Researcher: This site on a bacterial HTH hxlR-type domain-containing protein mixes arginines and lysines with exposed hydrophobic side chains, so a binder must accommodate charge and grease close together.

The target sequence is: MRWEELDQQPCSLARTLAVIGDRWTLLVLRECFLGVRRFEMFEQRLGITRHILTDRLKKLVHHDVLYKSPYQEKPVREEYRLTEKGLDLHPVILSLVRWGDTYMADERGAPVVHIHKSCGEVMHPVTVCSECGEPIGARDVRVQTGDAWANQAGQDPLPNANPAD

The starting nanobody is: EVQLVESGGGLVQPGGSLRLSCAASGRIDSDYIFGWFRQAPGQEREFVALILLIFGYKDYSDSAKGRFTISRDNAKNTVYLQMNSLKPEDTGVYFCAAEYTLYTGYYYWGQGTQVTVSS

This is the structural model for those sequences.
């Protein structure tokens, strides 16, 4: 399966990875959440080639994660801004940073801290159940097939059915 | 909400200097971007300079680069534009602008301060 074809899959994670599933796209998004908006500033901060940066910004605009906004008319100059859809990726980025801070940080500590605006404290994301509000980890969630799987009538649930039987 | 008041404009001869100030009222944290824009008579408003507060990154228009310096005094909640080597084409109304880095929906603007460069 080609990387470019992931957005055609029925899996929501695969569809998401078609948009953000490479290191440069995730790092560009991280910079957006830190306020970086201008092409040259992305280049400077990431050390990314212009070709790769152009491609990733174009993809993010195409998927309505970013939009171009003019800040000068003569000559026209544009900057990249997050859409509401793009803002909804912030918790995903925070969770990736939390994992990295937990398992990959060195003795110098985290280069950026996050402050919760309402309580004023240094914070990290916590995943909670949408229905009861309790914190959840991997062992607190079970899975079952959903409507998208059921709508693929005629498919066996998971192809691990033993054909020798 | 953020309210911005510019000051420091005036009449100056070519080659002179001015220091513009933008005093912010209201809450200003490291998650804001401040900018200076200008509008000459009969022209569209144009970007002059910005500062990204979290990292202190600065950007300038081609015409401002090398002559103007944007800076911030955190203690006074004030952003400055030091303008050196002024030219007649720098004449215009200078506006301070601020916005929240995560797109709160608008850019806050001051009322402007006049800069006139003429002999």
């Amino acid at each position: 399966m080609r990387w470019e074809e992931l957005d055609q899959q029925p899996c929501s994670l695969a569809r998401t990875l078609a948009v953000i599933g490479d290191r440069w796209t995730l790092l560009v998004l991280r910079e957006c959440f830190l306020g970086v908006r201008r092409f040259e500033m992305f280049e400077q901060r990431l050390g990314i080639t212009r070709h790769i940066l152009t491609d990733r910004l174009k993809k993010l605009v195409h998927h309505d994660v970013l939009y171009k906004s003019p800040y000068q008319e003569k000559p026209v100059r544009e900057e990249y801004r997050l859409t509401e859809k793009g803002l909804d990726l912030h918790p995903v980025i925070l969770s990736l940073v939390r994992w990295g801070d937990t398992y990959m940080a060195d003795e110098r500590g985290a280069p950026v801290v996050h402050i919760h605006k309402s309580c004023g404290e240094v914070m990290h994301p916590v995943t909670v159940c949408s229905e009861c509000g309790e914190p959840i980890g991997a062992r607190d969630v079970r899975v079952q097939t959903g409507d998208a799987w059921a709508n693929q009538a005629g498919q066996d649930p998971l192809p691990n059915a033993n054909p020798a039987d | 909400e953020v309210q911005l008041v510019e000051s420091g404009g005036g009449l100056v001869q070519p080659g002179g200097s001015l220091r513009l100030s933008c005093a912010a009222s209201g809450r200003i944290d490291s998650d804001y971007i401040f900018g200076w824009f200008r509008q000459a008579p009969g022209q569209e408003r144009e970007f002059v300079a910005l500062i990204l507060l979290i990292f202190g990154y600065k950007d300038y228009s081609d015409s401002a680069k090398g002559r103007f310096t944007i800076s911030r005094d955190n203690a006074k909640n004030t952003v400055y534009l030091q303008m050196n080597s002024l030219k007649p084409e720098d004449t215009g109304v200078y506006f301070c602008a601020a916005e929240y880095t995560l797109y709160t929906g608008y850019y806050y603007w001051g009322q402007g301060t006049q800069v006139t460069v003429s002999s």

Modeller: Every structure here is computed, and each change in binding reflects a model's assessment of the predicted interface rather than a measurement. Numbering runs sequentially along each chain, not by an antibody scheme.

Researcher: The binder's Ile33, in CDR1, rests against target Arg37. What is the verdict on Ile33Arg: tighter, looser or the same?

Modeller: Looser, by prediction, so the starting design remains the incumbent. The arginine forms a salt bridge with target Glu79 and a hydrogen bond to the Gly35 backbone, but it lies near the target's Arg37 and Arg38. Repulsion probably outweighs the gains.

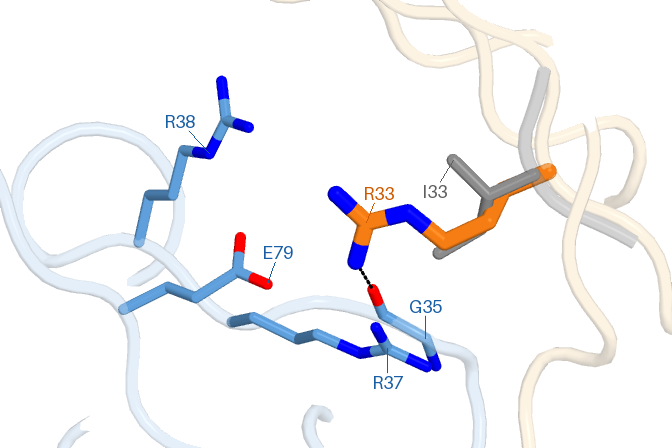
Ile33Arg is shown with the old side chain gray, the new one orange, and target Gly35, Arg37, Arg38 and Glu79 blue. Dashes in these pictures mark polar contacts in a single prediction; the text goes by what most predictions agree on, which may be fewer bonds.

Researcher: In CDR3, Tyr100 makes a backbone hydrogen bond with target Arg37. Would you expect Tyr100Glu to loosen the hold?

Modeller: No, it is predicted to tighten it, and this mutant becomes the incumbent. The glutamate pairs with target Lys117, suggesting that an extra acid suits this part of the basic surface.

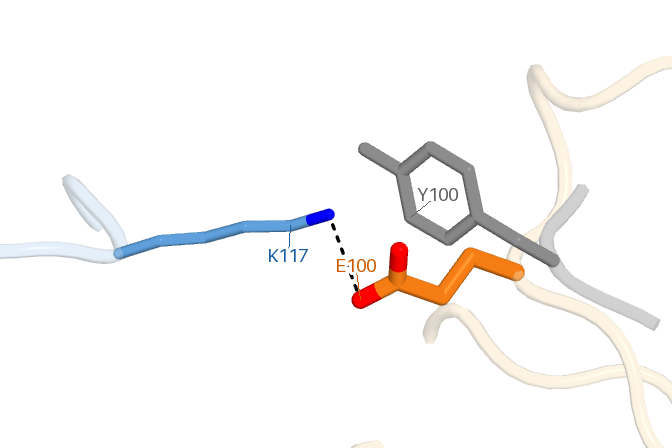
Tyr100Glu is shown with target Lys117.

Researcher: Binder Ile33 lies against target Arg37, while Asp59 in CDR2 forms a salt bridge with target Arg38. Is Ile33Arg together with Asp59Ser likely to strengthen binding?

Modeller: No, it is predicted to weaken it greatly. Binder Arg33 again reaches target Glu79, but sits near the target's Arg37, Arg38 and Arg81. The serine only grazes target Arg38 and Met41. Adding a positive charge while removing a negative one probably compounds the mismatch.

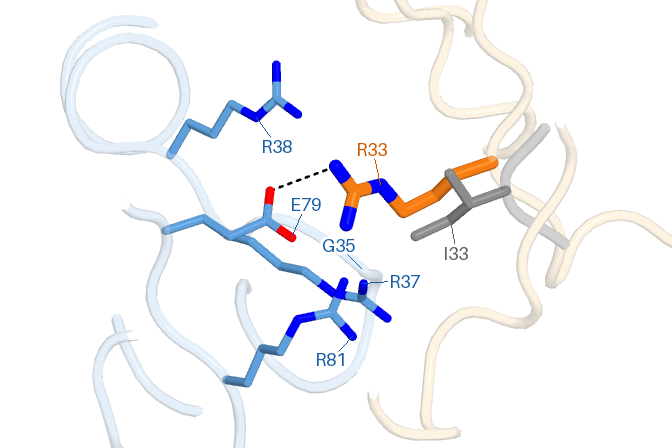
Ile33Arg is shown with target Gly35, Arg37, Arg38, Glu79 and Arg81.

Researcher: Leu52 in CDR2 sits against target Gly35. Does Leu52Arg hurt or help?

Modeller: It hurts predicted binding badly and is dropped. The arginine cannot be placed reliably, so contacts offer no explanation. A long, charged side chain may fit poorly against a loop flanked by the target's own arginines.

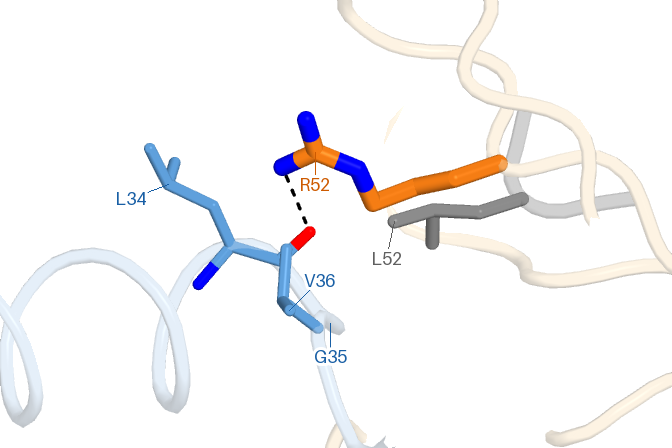
Leu52Arg is shown with target Leu34, Gly35 and Val36.

Researcher: Phe55 in CDR2 touches target Leu34 and Arg45. Thr101 in CDR3 meets target Gly35 and makes a backbone hydrogen bond with Arg37. Would Phe55Ile with Thr101Ile hurt the grip?

Modeller: No, the modelled grip improves, and both replacements join the incumbent. Binder Ile55 keeps the contact with target Arg45, while Ile101 covers target Leu34 as well as Gly35 and retains the backbone bond. Exchanging threonine's hydroxyl for hydrocarbon plausibly suits that nonpolar patch, though neither replacement can be credited alone.

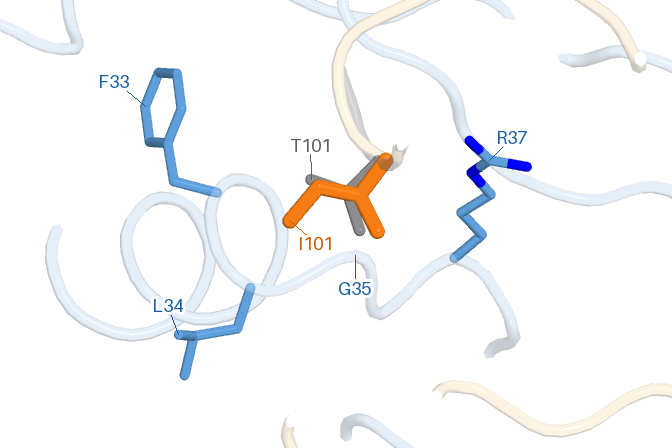
Thr101Ile is shown with target Phe33, Leu34, Gly35 and Arg37.

Researcher: Binder Ile55 now leans on target Arg45, and Asp59 still pairs with target Arg38. Give me a call on Ile55Glu with Asp59Gln: keep, cut or indifferent?

Modeller: Cut; predicted binding worsens. Glu55 gains a salt bridge to target Arg45, but Gln59 touches target Arg38 without balancing its charge, and the bridge from binder Glu100 to target Lys117 disappears. The new pair apparently does not repay those losses, even with some added packing elsewhere.

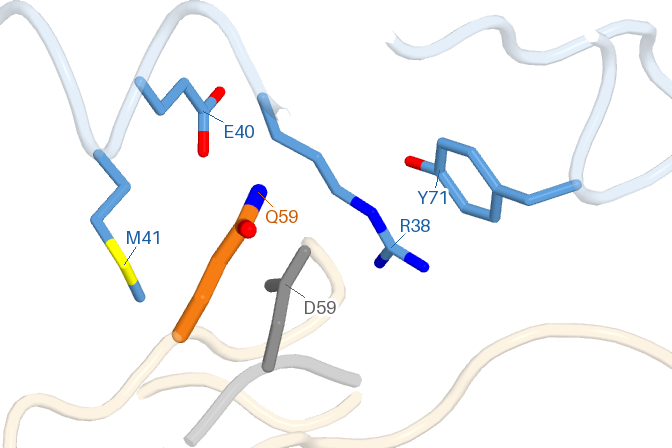
Asp59Gln is shown with target Arg38, Glu40, Met41 and Tyr71.

Researcher: In CDR2, Leu50 only brushes target Arg38, and Leu52 lies over target Gly35 and Val36. Is binding tighter, looser or the same with Leu50Ile and Leu52Ile?

Modeller: About the same in the prediction, so the incumbent stays. Ile50 settles against target Arg38, while Ile52 meets target Gly35 and Met41. Both preserve size and hydrophobicity, which may explain why the rearranged contacts matter little.

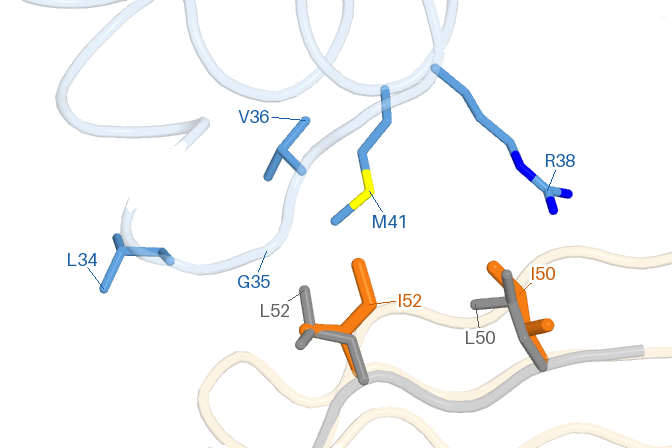
Leu50Ile and Leu52Ile are shown with target Gly35, Val36, Arg38 and Met41.

Researcher: Tyr57 in CDR2 rests on target Met41, and Thr104 in CDR3 scarcely reaches target Tyr67 and Arg81. Would you expect Tyr57Ser with Thr104Asp to loosen the hold?

Modeller: No, the computed hold is essentially unchanged, and neither is carried forward. Ser57 still touches target Met41 and hydrogen-bonds to Arg45. Asp104 lies against target Tyr67, hydrogen-bonds to it and pairs with target Arg81. The cost of stripping water from these polar groups may cancel their benefit.

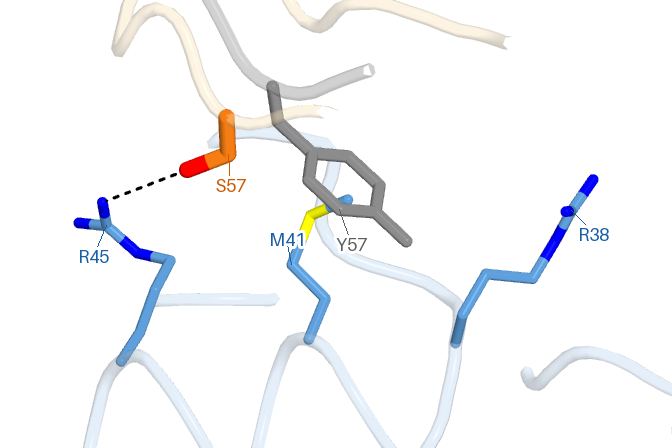
Tyr57Ser is shown with target Arg38, Met41 and Arg45.

Researcher: With that tyrosine back against target Met41, is Tyr57Ile alone likely to strengthen binding?

Modeller: No, it is predicted to be neutral, and the incumbent stands. The isoleucine contacts target Met41 and Arg45. Elsewhere, binder Ile33 meets target Arg37, and binder Phe47 gains a backbone hydrogen bond with target Gln72. The aromatic ring at position 57 appears dispensable.

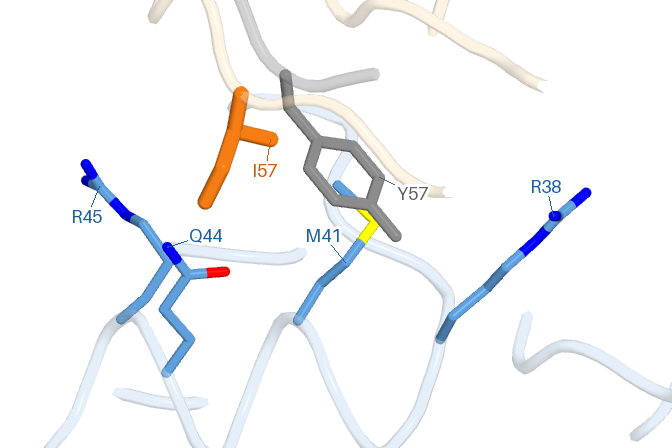
Tyr57Ile is shown with target Arg38, Met41, Gln44 and Arg45.

Researcher: Asp31 in CDR1 pairs with target Lys117, and Glu99 in CDR3 bridges target Arg37 and Arg81. Say whether Asp31Trp with Glu99Trp hurts or helps.

Modeller: It hurts, with a large predicted loss. Neither tryptophan has a dependable modelled position. Trading two charge partners for bulky rings probably costs both attraction and fit, but their shares cannot be separated.

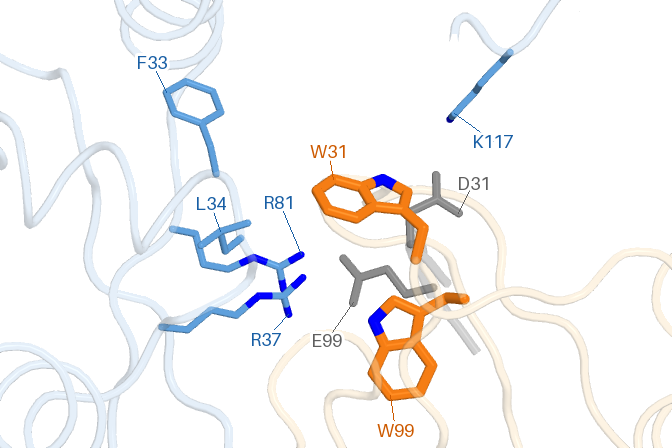
Asp31Trp and Glu99Trp are shown with target Arg37, Arg81 and Lys117.

Researcher: Binder Leu52 covers target Gly35 and Val36, and Glu99 holds target Arg37 and Arg81. Would Leu52Phe with Glu99Asp hurt the grip?

Modeller: Yes, it is expected to weaken binding sharply. Phe52 keeps target Gly35 but loses Val36, and binder Ile54 comes away from target Leu34. Asp99 retains both salt bridges but lies near target Glu79, which also gains a hydrogen bond from binder Tyr107. The ring's bulk, repulsion between the acids, or both could be responsible.

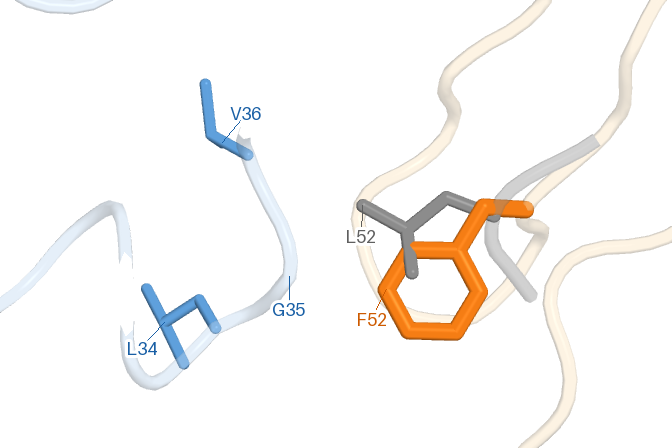
Leu52Phe is shown with target Leu34, Gly35 and Val36.

Researcher: The incumbent still has Leu52 on target Gly35 and Val36, and Tyr57 on target Met41. What is your call on Leu52Phe with Tyr57Asn?

Modeller: Cut; modelled binding worsens. Phe52 touches target Gly35 and Met41, Asn57 keeps target Met41 and hydrogen-bonds to Arg45, and binder Ile55 reaches target Leu34. Since position 57 tolerates other side chains and both Phe52 mutants lose ground, the ring is the likelier cause, though it never appears alone.

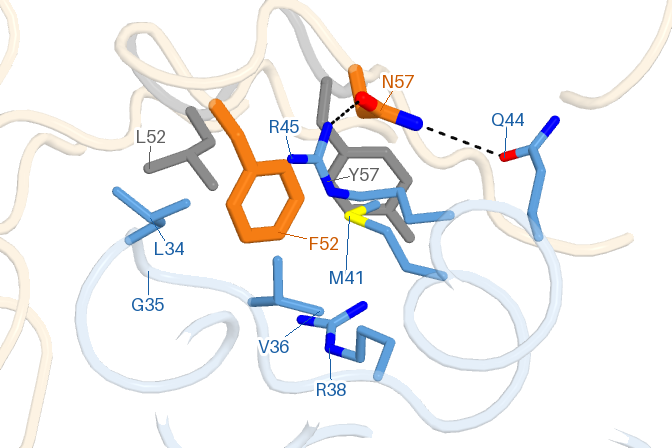
Leu52Phe and Tyr57Asn are shown with target Gly35, Val36, Met41 and Arg45.

Researcher: Binder Asp31 pairs with target Lys117, while Leu102 in CDR3 nestles against target Phe33 and Leu87. Your verdict on Asp31Asn with Leu102Phe: tighter, looser or the same?

Modeller: About the same, as computed, so neither is kept. Phe102 retains both contacts and adds target His90. Asn31 hardly reaches target Lys117, but binder Asp29 takes over the salt bridge. Binder Tyr107 gains a hydrogen bond to target Arg81, while Ile101 loses its backbone bond with target Arg37. These exchanges may roughly balance.

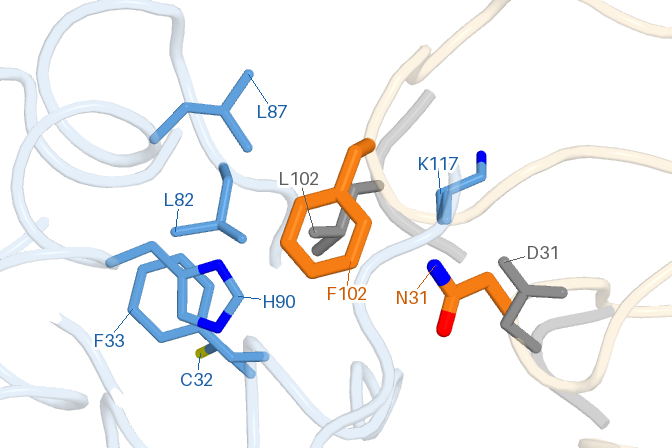
Leu102Phe and Asp31Asn are shown with target Phe33, Leu87, His90 and Lys117.

Researcher: Would you expect Leu102Val, shortening that leucine against target Phe33 and Leu87, to loosen the hold?

Modeller: Yes, the predicted hold loosens, so leucine stays. Valine touches target Leu87 but no longer Phe33. This position seems to need enough hydrophobic reach to span both helical residues, as leucine and phenylalanine do.

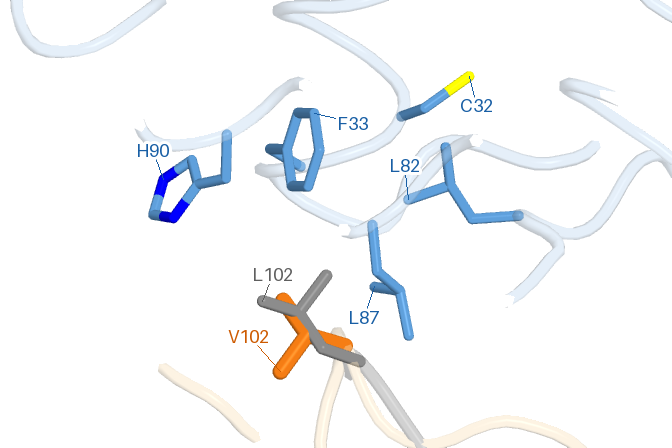
Leu102Val is shown with target Phe33, Leu87 and His90.

Researcher: Tyr32 in CDR1 has no consistent target contact, and binder Tyr57 rests on target Met41. Is Tyr32Trp with Tyr57Ala likely to strengthen binding?

Modeller: Yes, the prediction favors it, and both enter the incumbent. Trp32 also lacks a steady partner, and Ala57 keeps target Met41. In the binder's framework, Glu44 now touches target Lys74, and Phe47 gains a backbone hydrogen bond with target Gln72. The binder may sit slightly differently, but each contact also appears in a mutant that does not improve, so the gain is not clearly explained.

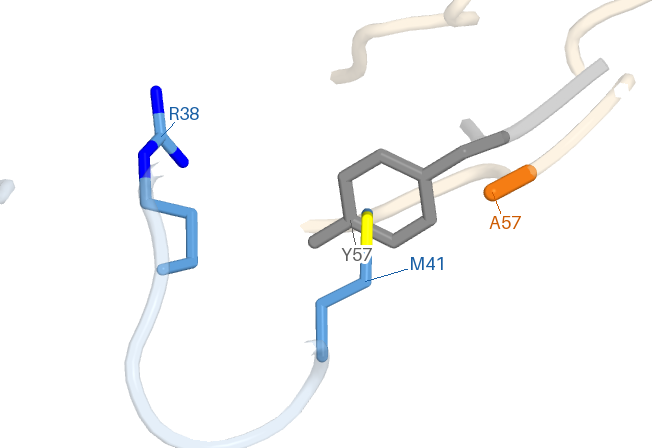
Tyr57Ala is shown with target Arg38 and Met41.

Researcher: Binder Asp31 now only skims target Lys117, as Lys58 in CDR2 does target Met41. Does Asp31Asn with Lys58Thr hurt or help?

Modeller: Neither; predicted binding is about level, and the incumbent stays. Both new side chains remain at the fringe of the same partners, which probably explains the indifference, although binder Ile101 loses its backbone bond with target Arg37.

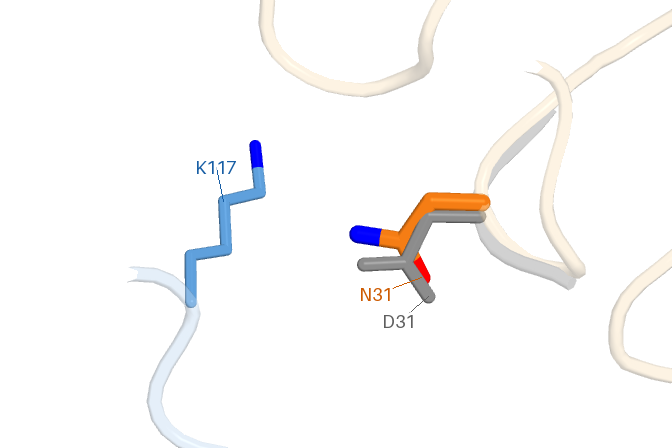
Asp31Asn is shown with target Lys117.

Researcher: Which design comes out best overall?

Modeller: The one carrying Tyr32Trp, Phe55Ile, Tyr57Ala, Tyr100Glu and Thr101Ile. Its predicted binding is far better than the starting design's, and its interface is modelled with confidence.

Its sequence is: EVQLVESGGGLVQPGGSLRLSCAASGRIDSDWIFGWFRQAPGQEREFVALILLIIGAKDYSDSAKGRFTISRDNAKNTVYLQMNSLKPEDTGVYFCAAEEILYTGYYYWGQGTQVTVSS

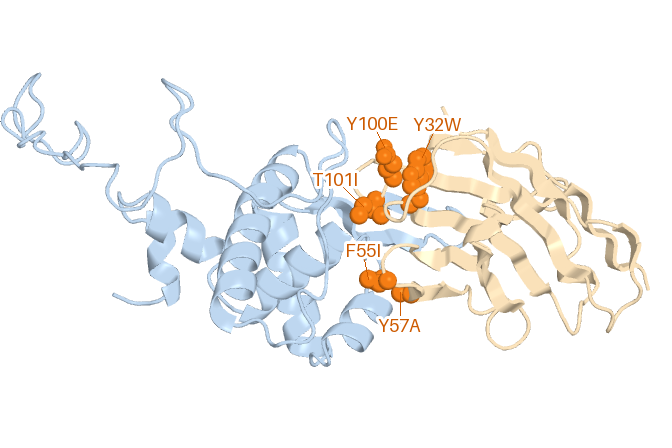
The final complex is shown with the target pale blue, the binder pale orange, and side chains that differ from the start as orange spheres.

Researcher: What does this target want from a binder?

Modeller: The predictions favor acids facing its basic residues: binder Asp59 at target Arg38, Asp62 at target Arg77, Glu99 at target Arg37 and Arg81, and Glu100 at target Lys117. Only Glu100's benefit is isolated by a single replacement, and an extra salt bridge is no guarantee of improvement.

They also favor aliphatic side chains at binder positions 52, 54 and 101, covering the target's Leu34 to Val36, and a hydrophobe at 102 long enough to span target Phe33 and Leu87. Binder Ile33, Phe47 and Ile55 lie against target Arg37, Arg38 and Arg45, respectively. Position 57 can be small, and position 31 seems not to need its charge.

They argue against arginine at binder positions 33 or 52 and against shortening 102 to valine. On the less certain evidence of paired replacements, they also disfavor an aromatic ring at 52, removing the charge at 59, and making Glu99 shorter or bulkier.